# Fitting a minibinder to a strand edge and hydrophobic patch on shikimate kinase

This site on bacterial shikimate kinase poses a mixed chemical problem. An exposed strand edge offers backbone hydrogen bonds, the neighbouring surface is hydrophobic, and charged side chains ring both. A binder has to accommodate all three.

Target sequence: MEEIEFMNITLIGMPGAGKTTLGKKIARKLGFKFIDLDKKIEKKFKLRLSKIVDKLGEKKFLKEEEKAVLKLKRINNCVLAPGGSIVYSVKAMNLLKRISLVIFLRSSFAKIRRRVGDPVKRGVIGIKSKSLKKIYEERLPLYKKYADYILEI

Starting minibinder, 77 residues: MEKTLDLDALERNGYARLYRELRGRNIRIEATKEGDKIRYQIFDADTDELLDEQVSSSSDAALDIIEFLFRYWKKQR

A model of the two together, with the target as the first chain:
Amino acid sequence: MEEIEFMNITLIGMPGAGKTTLGKKIARKLGFKFIDLDKKIEKKFKLRLSKIVDKLGEKKFLKEEEKAVLKLKRINNCVLAPGGSIVYSVKAMNLLKRISLVIFLRSSFAKIRRRVGDPVKRGVIGIKSKSLKKIYEERLPLYKKYADYILEI
Amino acid sequence: MEKTLDLDALERNGYARLYRELRGRNIRIEATKEGDKIRYQIFDADTDELLDEQVSSSSDAALDIIEFLFRYWKKQR
């Protein structure tokens, strides 16, 4: 029987929550690798995130996010920053919970709205059919459900 | 019990806490400002037994608390 003690941290939260900035700081302090999943997807497609969403549509884009996470089942000593829509994938979130401490970086909608800027240009999933506020409200219970800890920042 | 640590409250009031259930045990995690340092403590919430603590000098409370939570998470595995 093989037991593996995974030593990873995953930061989840809305775009604009500070996942990348704080994730890089944590990785530096712990001597861990930092993995930005949006950047990995952009590198794969050689396009900005919003253009990938336009090209694939939301459903196929969410599958690409899920695939990117599922490739990570053997990583160790990493800080992961998946995109804000990863919480829509039960499979991806179950893996992340198994291999990492999951921390939700929570901010008020007012803070998120200010930090996001133009959500269309940022590629926020769902923005073409819902307001940013509706997306925030929809995702909040999902972030809470999957998080081991919530930091209000 | 809510698993949220409010870092704005820590800054404003010098104190923040959260509660969590882990493996049938209720724990309380506290952060207290002590001058330029922050004391992080984990208690058994039912008995008030101190289970772990760390004092850190830092300008970045979010970074410190995540490191502390991660170290405790590792110990519980």
């Amino acid at each position: 029987m093989e037991e593996i003690e995974f030593m990873n941290i995953t930061l989840i939260g809305m775009p604009g929550a500070g996942k990348t900035t704080l994730g890089k700081k944590i990785a530096r302090k712990l001597g861990f690798k930092f993995i930005d999943l949006d950047k990995k997807i952009e590198k794969k497609f050689k396009l900005r995130l919003s253009k990938i969403v336009d090209k694939l549509g939301e459903k196929k884009f969410l599958k690409e996010e899920e695939k990117a996470v599922l490739k990570l089942k053997r990583i160790n000593n990493c800080v992961l920053a998946p995109g804000g829509s990863i919480v829509y994938s039960v499979k991806a979130m179950n893996l992340l919970k198994r291999i990492s401490l999951v921390i939700f970086l929570r901010s008020s909608f007012a803070k998120i709205r200010r930090r996001v800027g133009d959500p269309v240009k940022r590629g926020v999933i769902g923005i073409k059919s819902k307001s940013l506020k509706k997306i925030y409200e929809e995702r909040l219970p999902l972030y809470k459900k999957y998080a081991d800890y919530i930091l209000e920042i | 019990m809510e698993k949220t640590l409010d870092l704005d409250a820590l800054e404003r009031n010098g104190y923040a806490r959260l509660y969590r259930e882990l493996r049938g045990r209720n724990i309380r995690i506290e952060a207290t400002k002590e001058g330029d340092k922050i004391r992080y403590q984990i208690f058994d919430a039912d008995t008030d037994e101190l289970l772990d603590e760390q004092v850190s000098s830092s300008s970045d409370a979010a970074l410190d608390i995540i490191e502390f939570l991660f170290r405790y998470w590792k110990k519980q595995r």

All structures and effects on binding described here come from a prediction model, not from laboratory measurement.

At the start, binder residues 3 to 7 run along target Ile150 to Glu152, pairing backbone to backbone. The binder's second helix lies across target Ile9, Leu22, Ile26 and Leu101. Each candidate is made from the current lead and compared with it.

## Arg20Lys

The predicted effect is positive. In the binder's second strand, arginine packs against target Asp148 and Tyr149, with both a salt bridge and a backbone hydrogen bond to Asp148. Lysine keeps only the hydrogen bond and the Tyr149 packing. The salt bridge appears dispensable, though the contacts do not explain the gain. This candidate becomes the current lead.

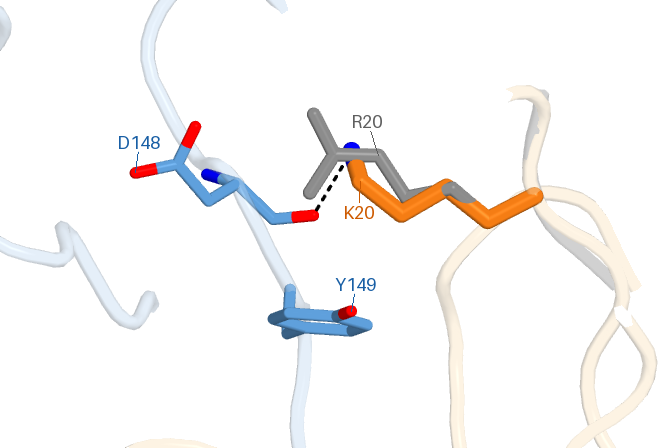
Arg20Lys beside target Asp148 and Tyr149, with the old side chain gray, the new one orange and target residues blue. These views use one predicted model apiece and draw its polar contacts as dashes; a bond that most other predictions lack is treated as absent in the text.

## Asp8Asn

Predicted affinity increases. Aspartate, in the binder's first helix, forms a salt bridge with target Lys111. Asparagine hydrogen-bonds to that lysine instead and also packs on target Ile153. A neutral amide may sit more comfortably than a carboxylate beside this hydrophobic residue. The substitution is carried forward.

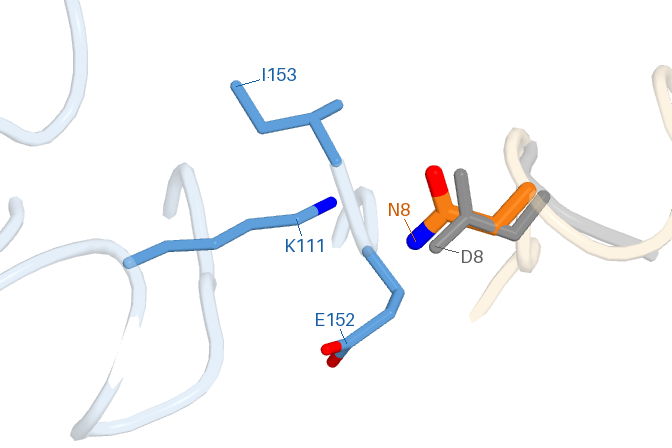
Asp8Asn with target Lys111, Glu152 and Ile153.

## Lys3Pro + Ile29Val + Ile66Thr + Arg71Asn

Together, these raise predicted affinity. In the binder's opening loop, Pro3 gives up lysine's hydrogen bonds to the backbone of target Lys144 and Ala147, keeps its backbone pairing with Ile150, and shifts its packing from Ile150 to Tyr149. Next door, binder Glu2 gains salt bridges to target Arg106 and Lys144 and packs on Ile150.

Val29, in the third strand, loses contact with target Tyr149. In the second helix, the smaller Thr66 retains target Ile9 and Ile26 but loses Leu22, Ile103 and Leu151. Position 71 has no steady contact before or after. The better-anchored loop may outweigh the lost packing, but no single substitution can be credited. All four enter the current lead.

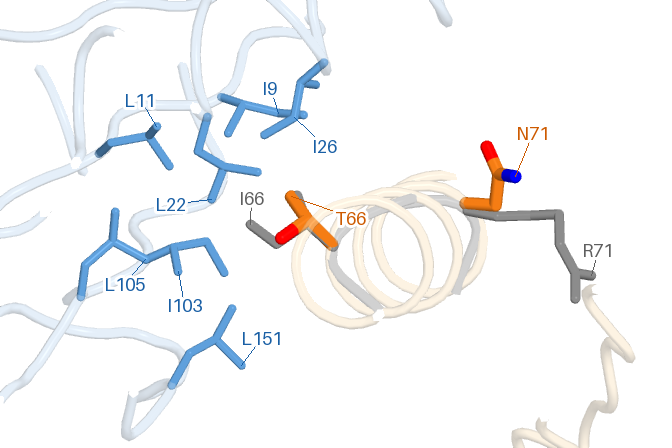
Ile66Thr and Arg71Asn, shown with target Ile9, Leu22, Ile26, Ile103 and Leu151 among others.

## Asn8Val

Predicted affinity is essentially unchanged. Valine cannot hydrogen-bond to target Lys111 but still packs on Ile153. Both neutral residues make this contact and aspartate does not, suggesting that it matters more than a polar link to the lysine. Asn8 stays.

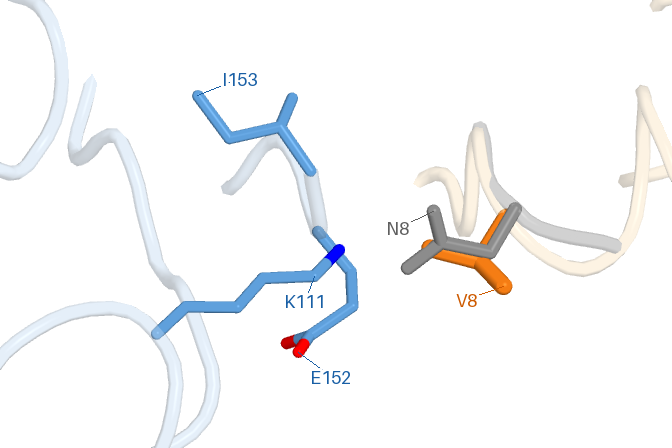
Asn8Val with target Lys111, Glu152 and Ile153.

## Asp64Asn

The predicted effect is neutral. On the binder's second helix, a salt bridge to target Lys29 becomes a hydrogen bond, while binder Trp73 loses contact with target Met7. Binder Glu67 also pairs with Lys29 in the current lead, which may make this charge redundant. Asp64 is kept.

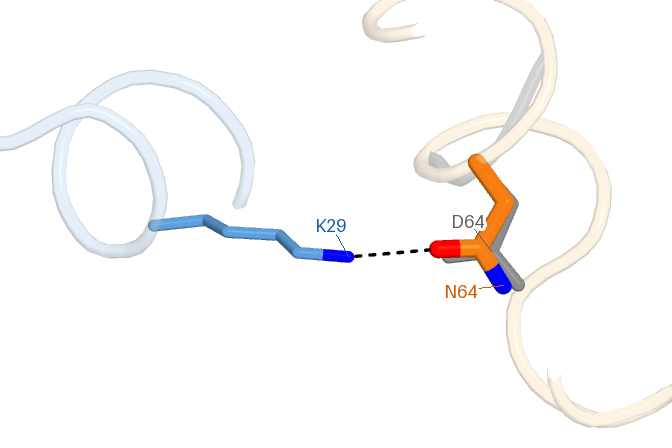
Asp64Asn next to target Lys29.

## Leu5Lys

Predicted affinity decreases sharply. Leu5, in the binder's first strand, makes backbone hydrogen bonds with target Ile150 and Glu152, whereas lysine only grazes them. The binder shifts, and its Glu2 and Pro3 lose contacts too. Lysine has the same backbone groups, so the likely cause is a charged side chain that fits poorly and pulls the strand out of place. Leu5 remains.

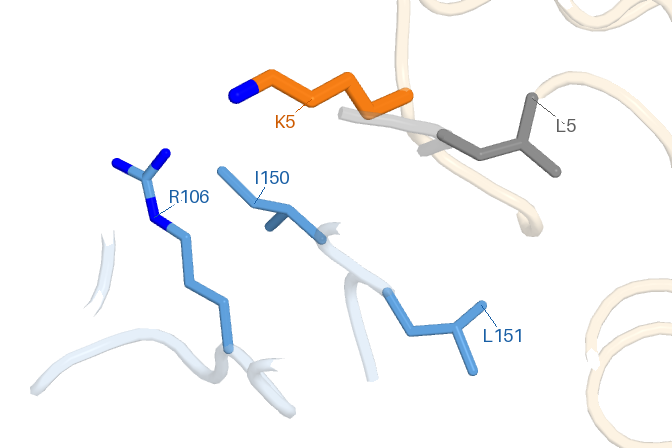
Leu5Lys with target Arg106, Ile150 and Leu151.

## Glu2Met

This substitution leaves predicted affinity about level. The binder's loop loses its salt bridges to target Arg106 and Lys144, but methionine packs on Lys144 and maintains contact with Ile150. Nonpolar contact can apparently stand in for charge pairing here. The current lead keeps Glu2.

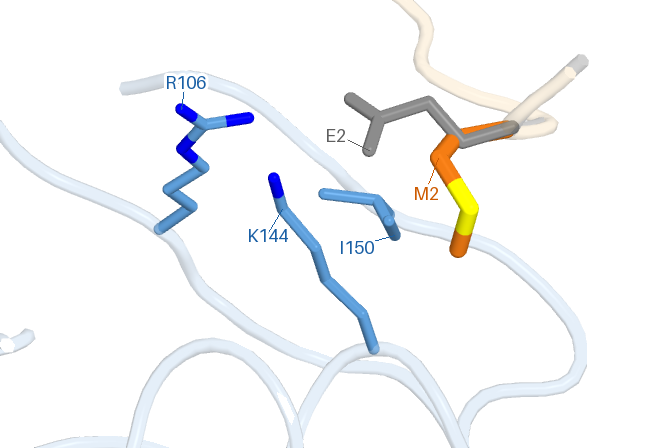
Glu2Met among target Arg106, Lys144 and Ile150.

## Ile27Pro

The predicted effect is strongly negative. Ile27, in the binder's third strand, only brushes target Tyr149, and proline makes no steady contact. Farther away, binder Thr4 and Leu5 gain packing while Glu2, Pro3 and Trp73 lose some. Proline lacks an amide hydrogen and restricts the backbone, so it probably distorts the sheet that supports the interface. The candidate is dropped.

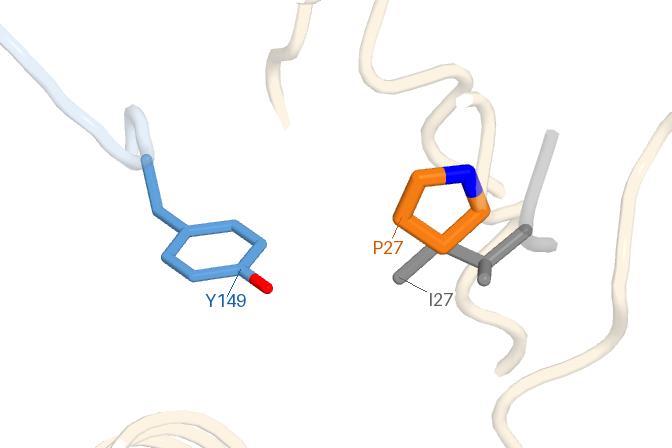
Ile27Pro near target Tyr149.

## Leu18Ala + Thr66Asp + Glu67Asn + Leu69Phe

A large decrease in predicted affinity follows. Ala18, in the binder's second strand, no longer reaches target Tyr149, and binder Pro3 and Lys20 also lose that ring. In the second helix, Asp66 trades target Ile9 and Ile26 for Ile103. Asn67 still touches target Lys29 but loses the salt bridge and the Leu30 contact, while Phe69 keeps Tyr149 and adds Leu101.

Placing a carboxylate on a hydrophobic surface and uncovering the tyrosine are both plausible costs, but they cannot be separated here. None of the four is kept.

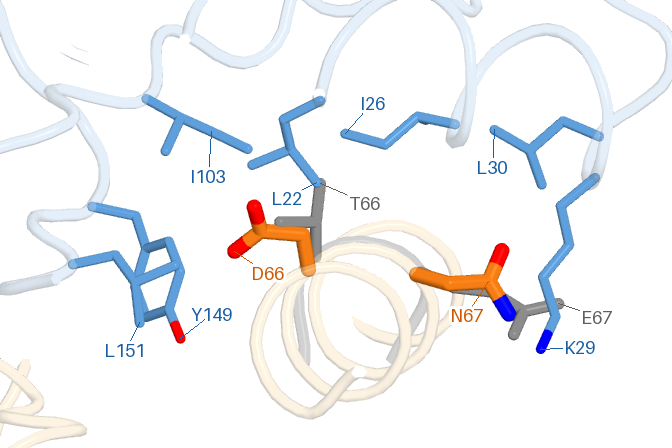
Thr66Asp and Glu67Asn, with target residues including Ile26, Lys29, Leu30 and Ile103.

## Trp73Lys

Little changes in predicted affinity. Late in the binder's second helix, tryptophan packs on target Met7, Ser100 and Leu101. Lysine still lies against Met7 and Leu101, while hydrogen-bonding to the Ser100 backbone and forming a salt bridge with Asp148. Its long carbon chain and charged tip seem to compensate for the ring. Trp73 is retained.

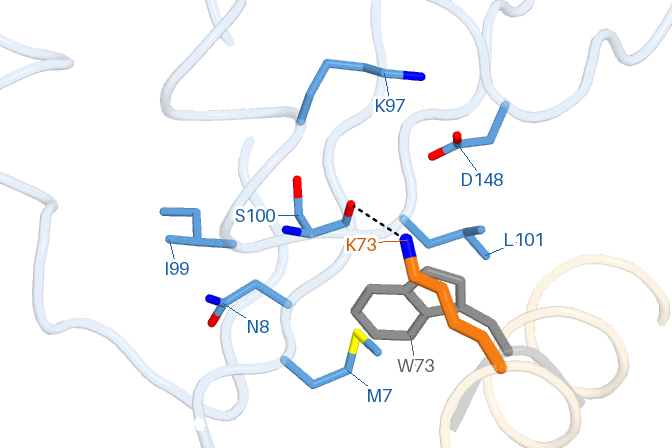
Trp73Lys with nearby target residues including Met7, Ser100, Leu101 and Asp148.

## Leu63Gln

The model predicts no appreciable effect. Early in the binder's second helix, glutamine packs on target Lys25, Ile26 and Lys29, just as leucine does. Lysines offer both carbon chains and polar ends, which may explain why either residue suits this spot. Leu63 stays.

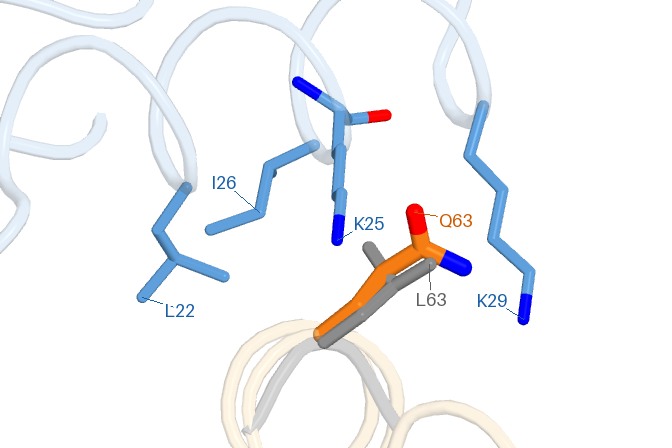
Leu63Gln against target Leu22, Lys25, Ile26 and Lys29.

## Arg77Leu

Predicted affinity holds steady. The binder's terminal arginine hydrogen-bonds to the backbone of target Phe6 and packs on Met7, whereas leucine makes only glancing contact with Glu5 and Phe6. These contacts between chain ends probably contribute little. Arg77 is kept.

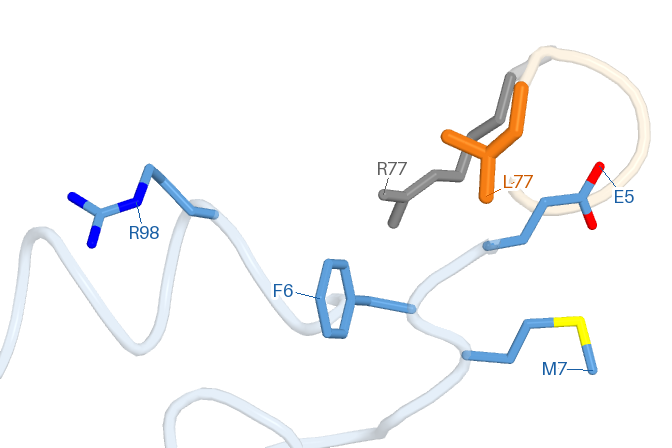
Arg77Leu near target Glu5, Phe6, Met7 and Arg98.

## Phe70Thr

The predicted effect is negative. From the binder's second helix, phenylalanine reaches target Met7, Asn8, Ile9, Leu30, Phe32 and Leu101. Threonine retains only Ile9 and Leu30. Other binder residues loosen as well: Lys20 leaves target Tyr149, Thr66 leaves Ile9, and Asp64 loses its salt bridge. The ring likely fills a hydrophobic hollow and steadies the helix. Phe70 remains.

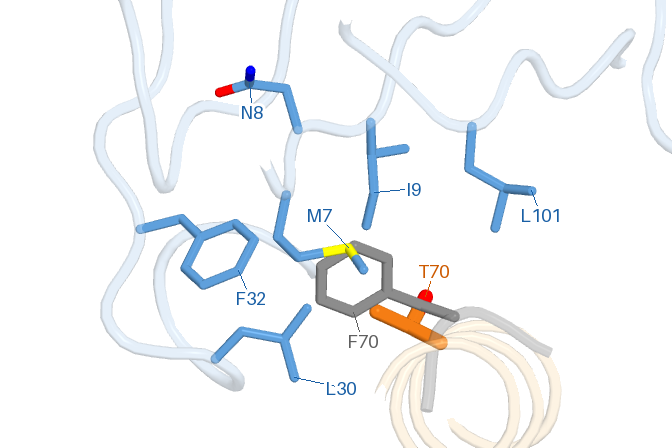
Phe70Thr amid target Met7, Asn8, Ile9, Leu30, Phe32 and Leu101.

## Asp6Tyr

Predicted affinity falls steeply. Both residues pack on target Glu152 from the binder's first strand, so the local contact does not explain the result. Elsewhere, binder Leu18 and Lys20 lose target Tyr149, Lys20 gains a salt bridge to Asp148, and Glu2 moves its packing from Ile150 to Lys144. The bulky ring may alter how the binder sits. Asp6 is retained.

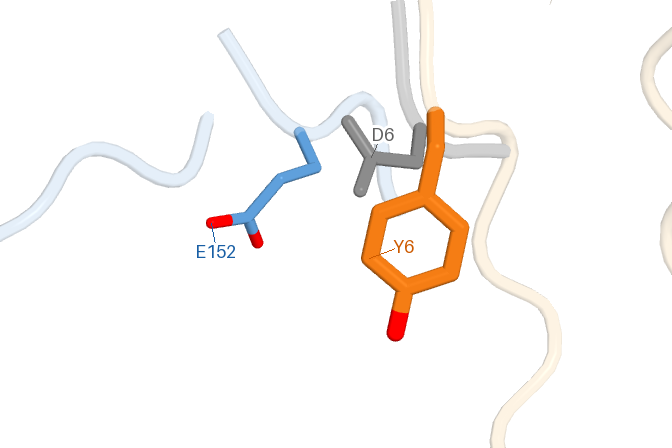
Asp6Tyr beside target Glu152.

## Asp6Glu + Leu7Tyr + Leu69Pro + Phe70Ala

The predicted effect is severely negative. The model cannot place this candidate reliably, so its contacts are unknown. In the current lead, binder Asp6 and Leu7 lie along target Glu152 and Ile153, Leu69 touches Tyr149, and Phe70 fills the hydrophobic hollow. Proline may break the helix and alanine would leave the hollow empty, though the changes at 6 and 7 could also contribute. The set is discarded.

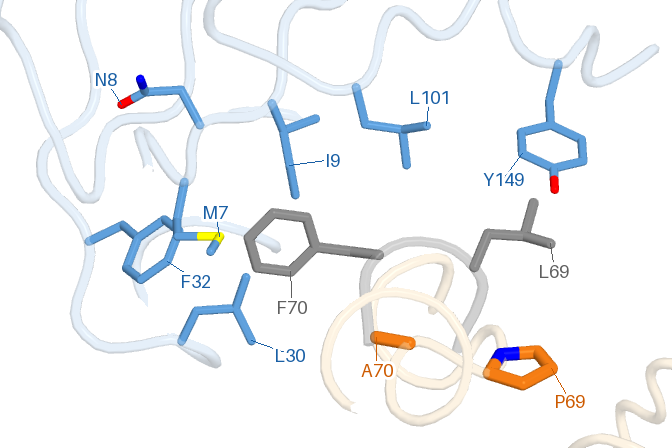
Phe70Ala and Leu69Pro laid onto the earlier design's pose, with target residues including Ile9, Phe32, Leu101 and Tyr149.

## Ile65Leu

Predicted affinity barely moves. Both isomers pack on target Leu151 from the binder's second helix, suggesting that the position of the side-chain branch matters little. Ile65 stays.

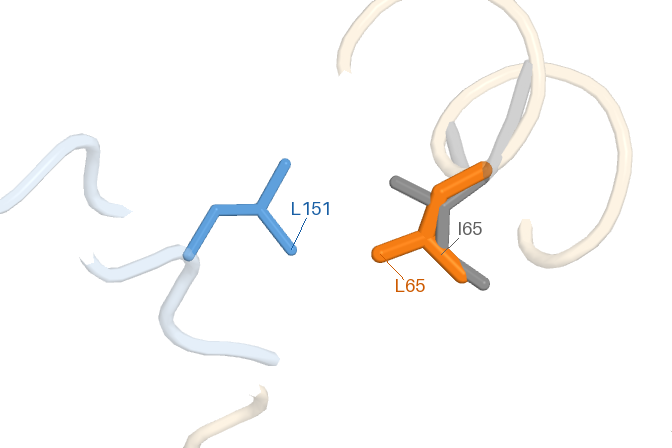
Ile65Leu against target Leu151.

## The final design

The best design is the lead produced by the third candidate, carrying Lys3Pro + Asp8Asn + Arg20Lys + Ile29Val + Ile66Thr + Arg71Asn. Its predicted affinity is far higher than that of the starting design, and its interface is modelled with confidence.

Final sequence: MEPTLDLNALERNGYARLYKELRGRNIRVEATKEGDKIRYQIFDADTDELLDEQVSSSSDAALDITEFLFNYWKKQR

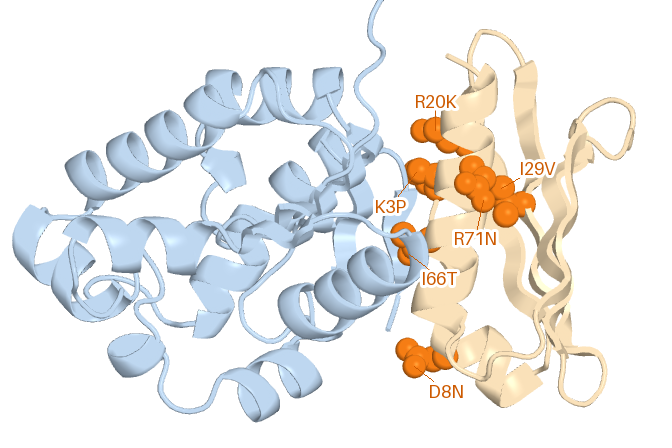
The whole final complex, with the target pale blue, the binder pale orange and side chains that differ from the start as orange spheres.

## What this target wants from a binder

The predictions favor two anchors. One is backbone pairing of binder residues 3, 5 and 7 with target Ile150 and Glu152, with nonpolar leucine at 5 and compact aspartate at 6. The other is a large hydrophobic side chain at binder position 70, against target Ile9, Leu30, Phe32 and Leu101.

Around these, the model prefers a neutral residue at binder position 8 and lysine over arginine at 20. Packing on target Tyr149 from binder positions 3, 18 and 20 seems worth preserving, since several poorer candidates lose some of it. Binder positions 2, 63, 64, 65, 73 and 77 each accept the alternative tried, and individual salt bridges appear replaceable.

The predictions argue against lysine at binder position 5, tyrosine at 6, proline in the supporting strand at 27 and a small residue at 70. Charge at 66 and proline at 69 are also suspect, although both were tried only in combinations.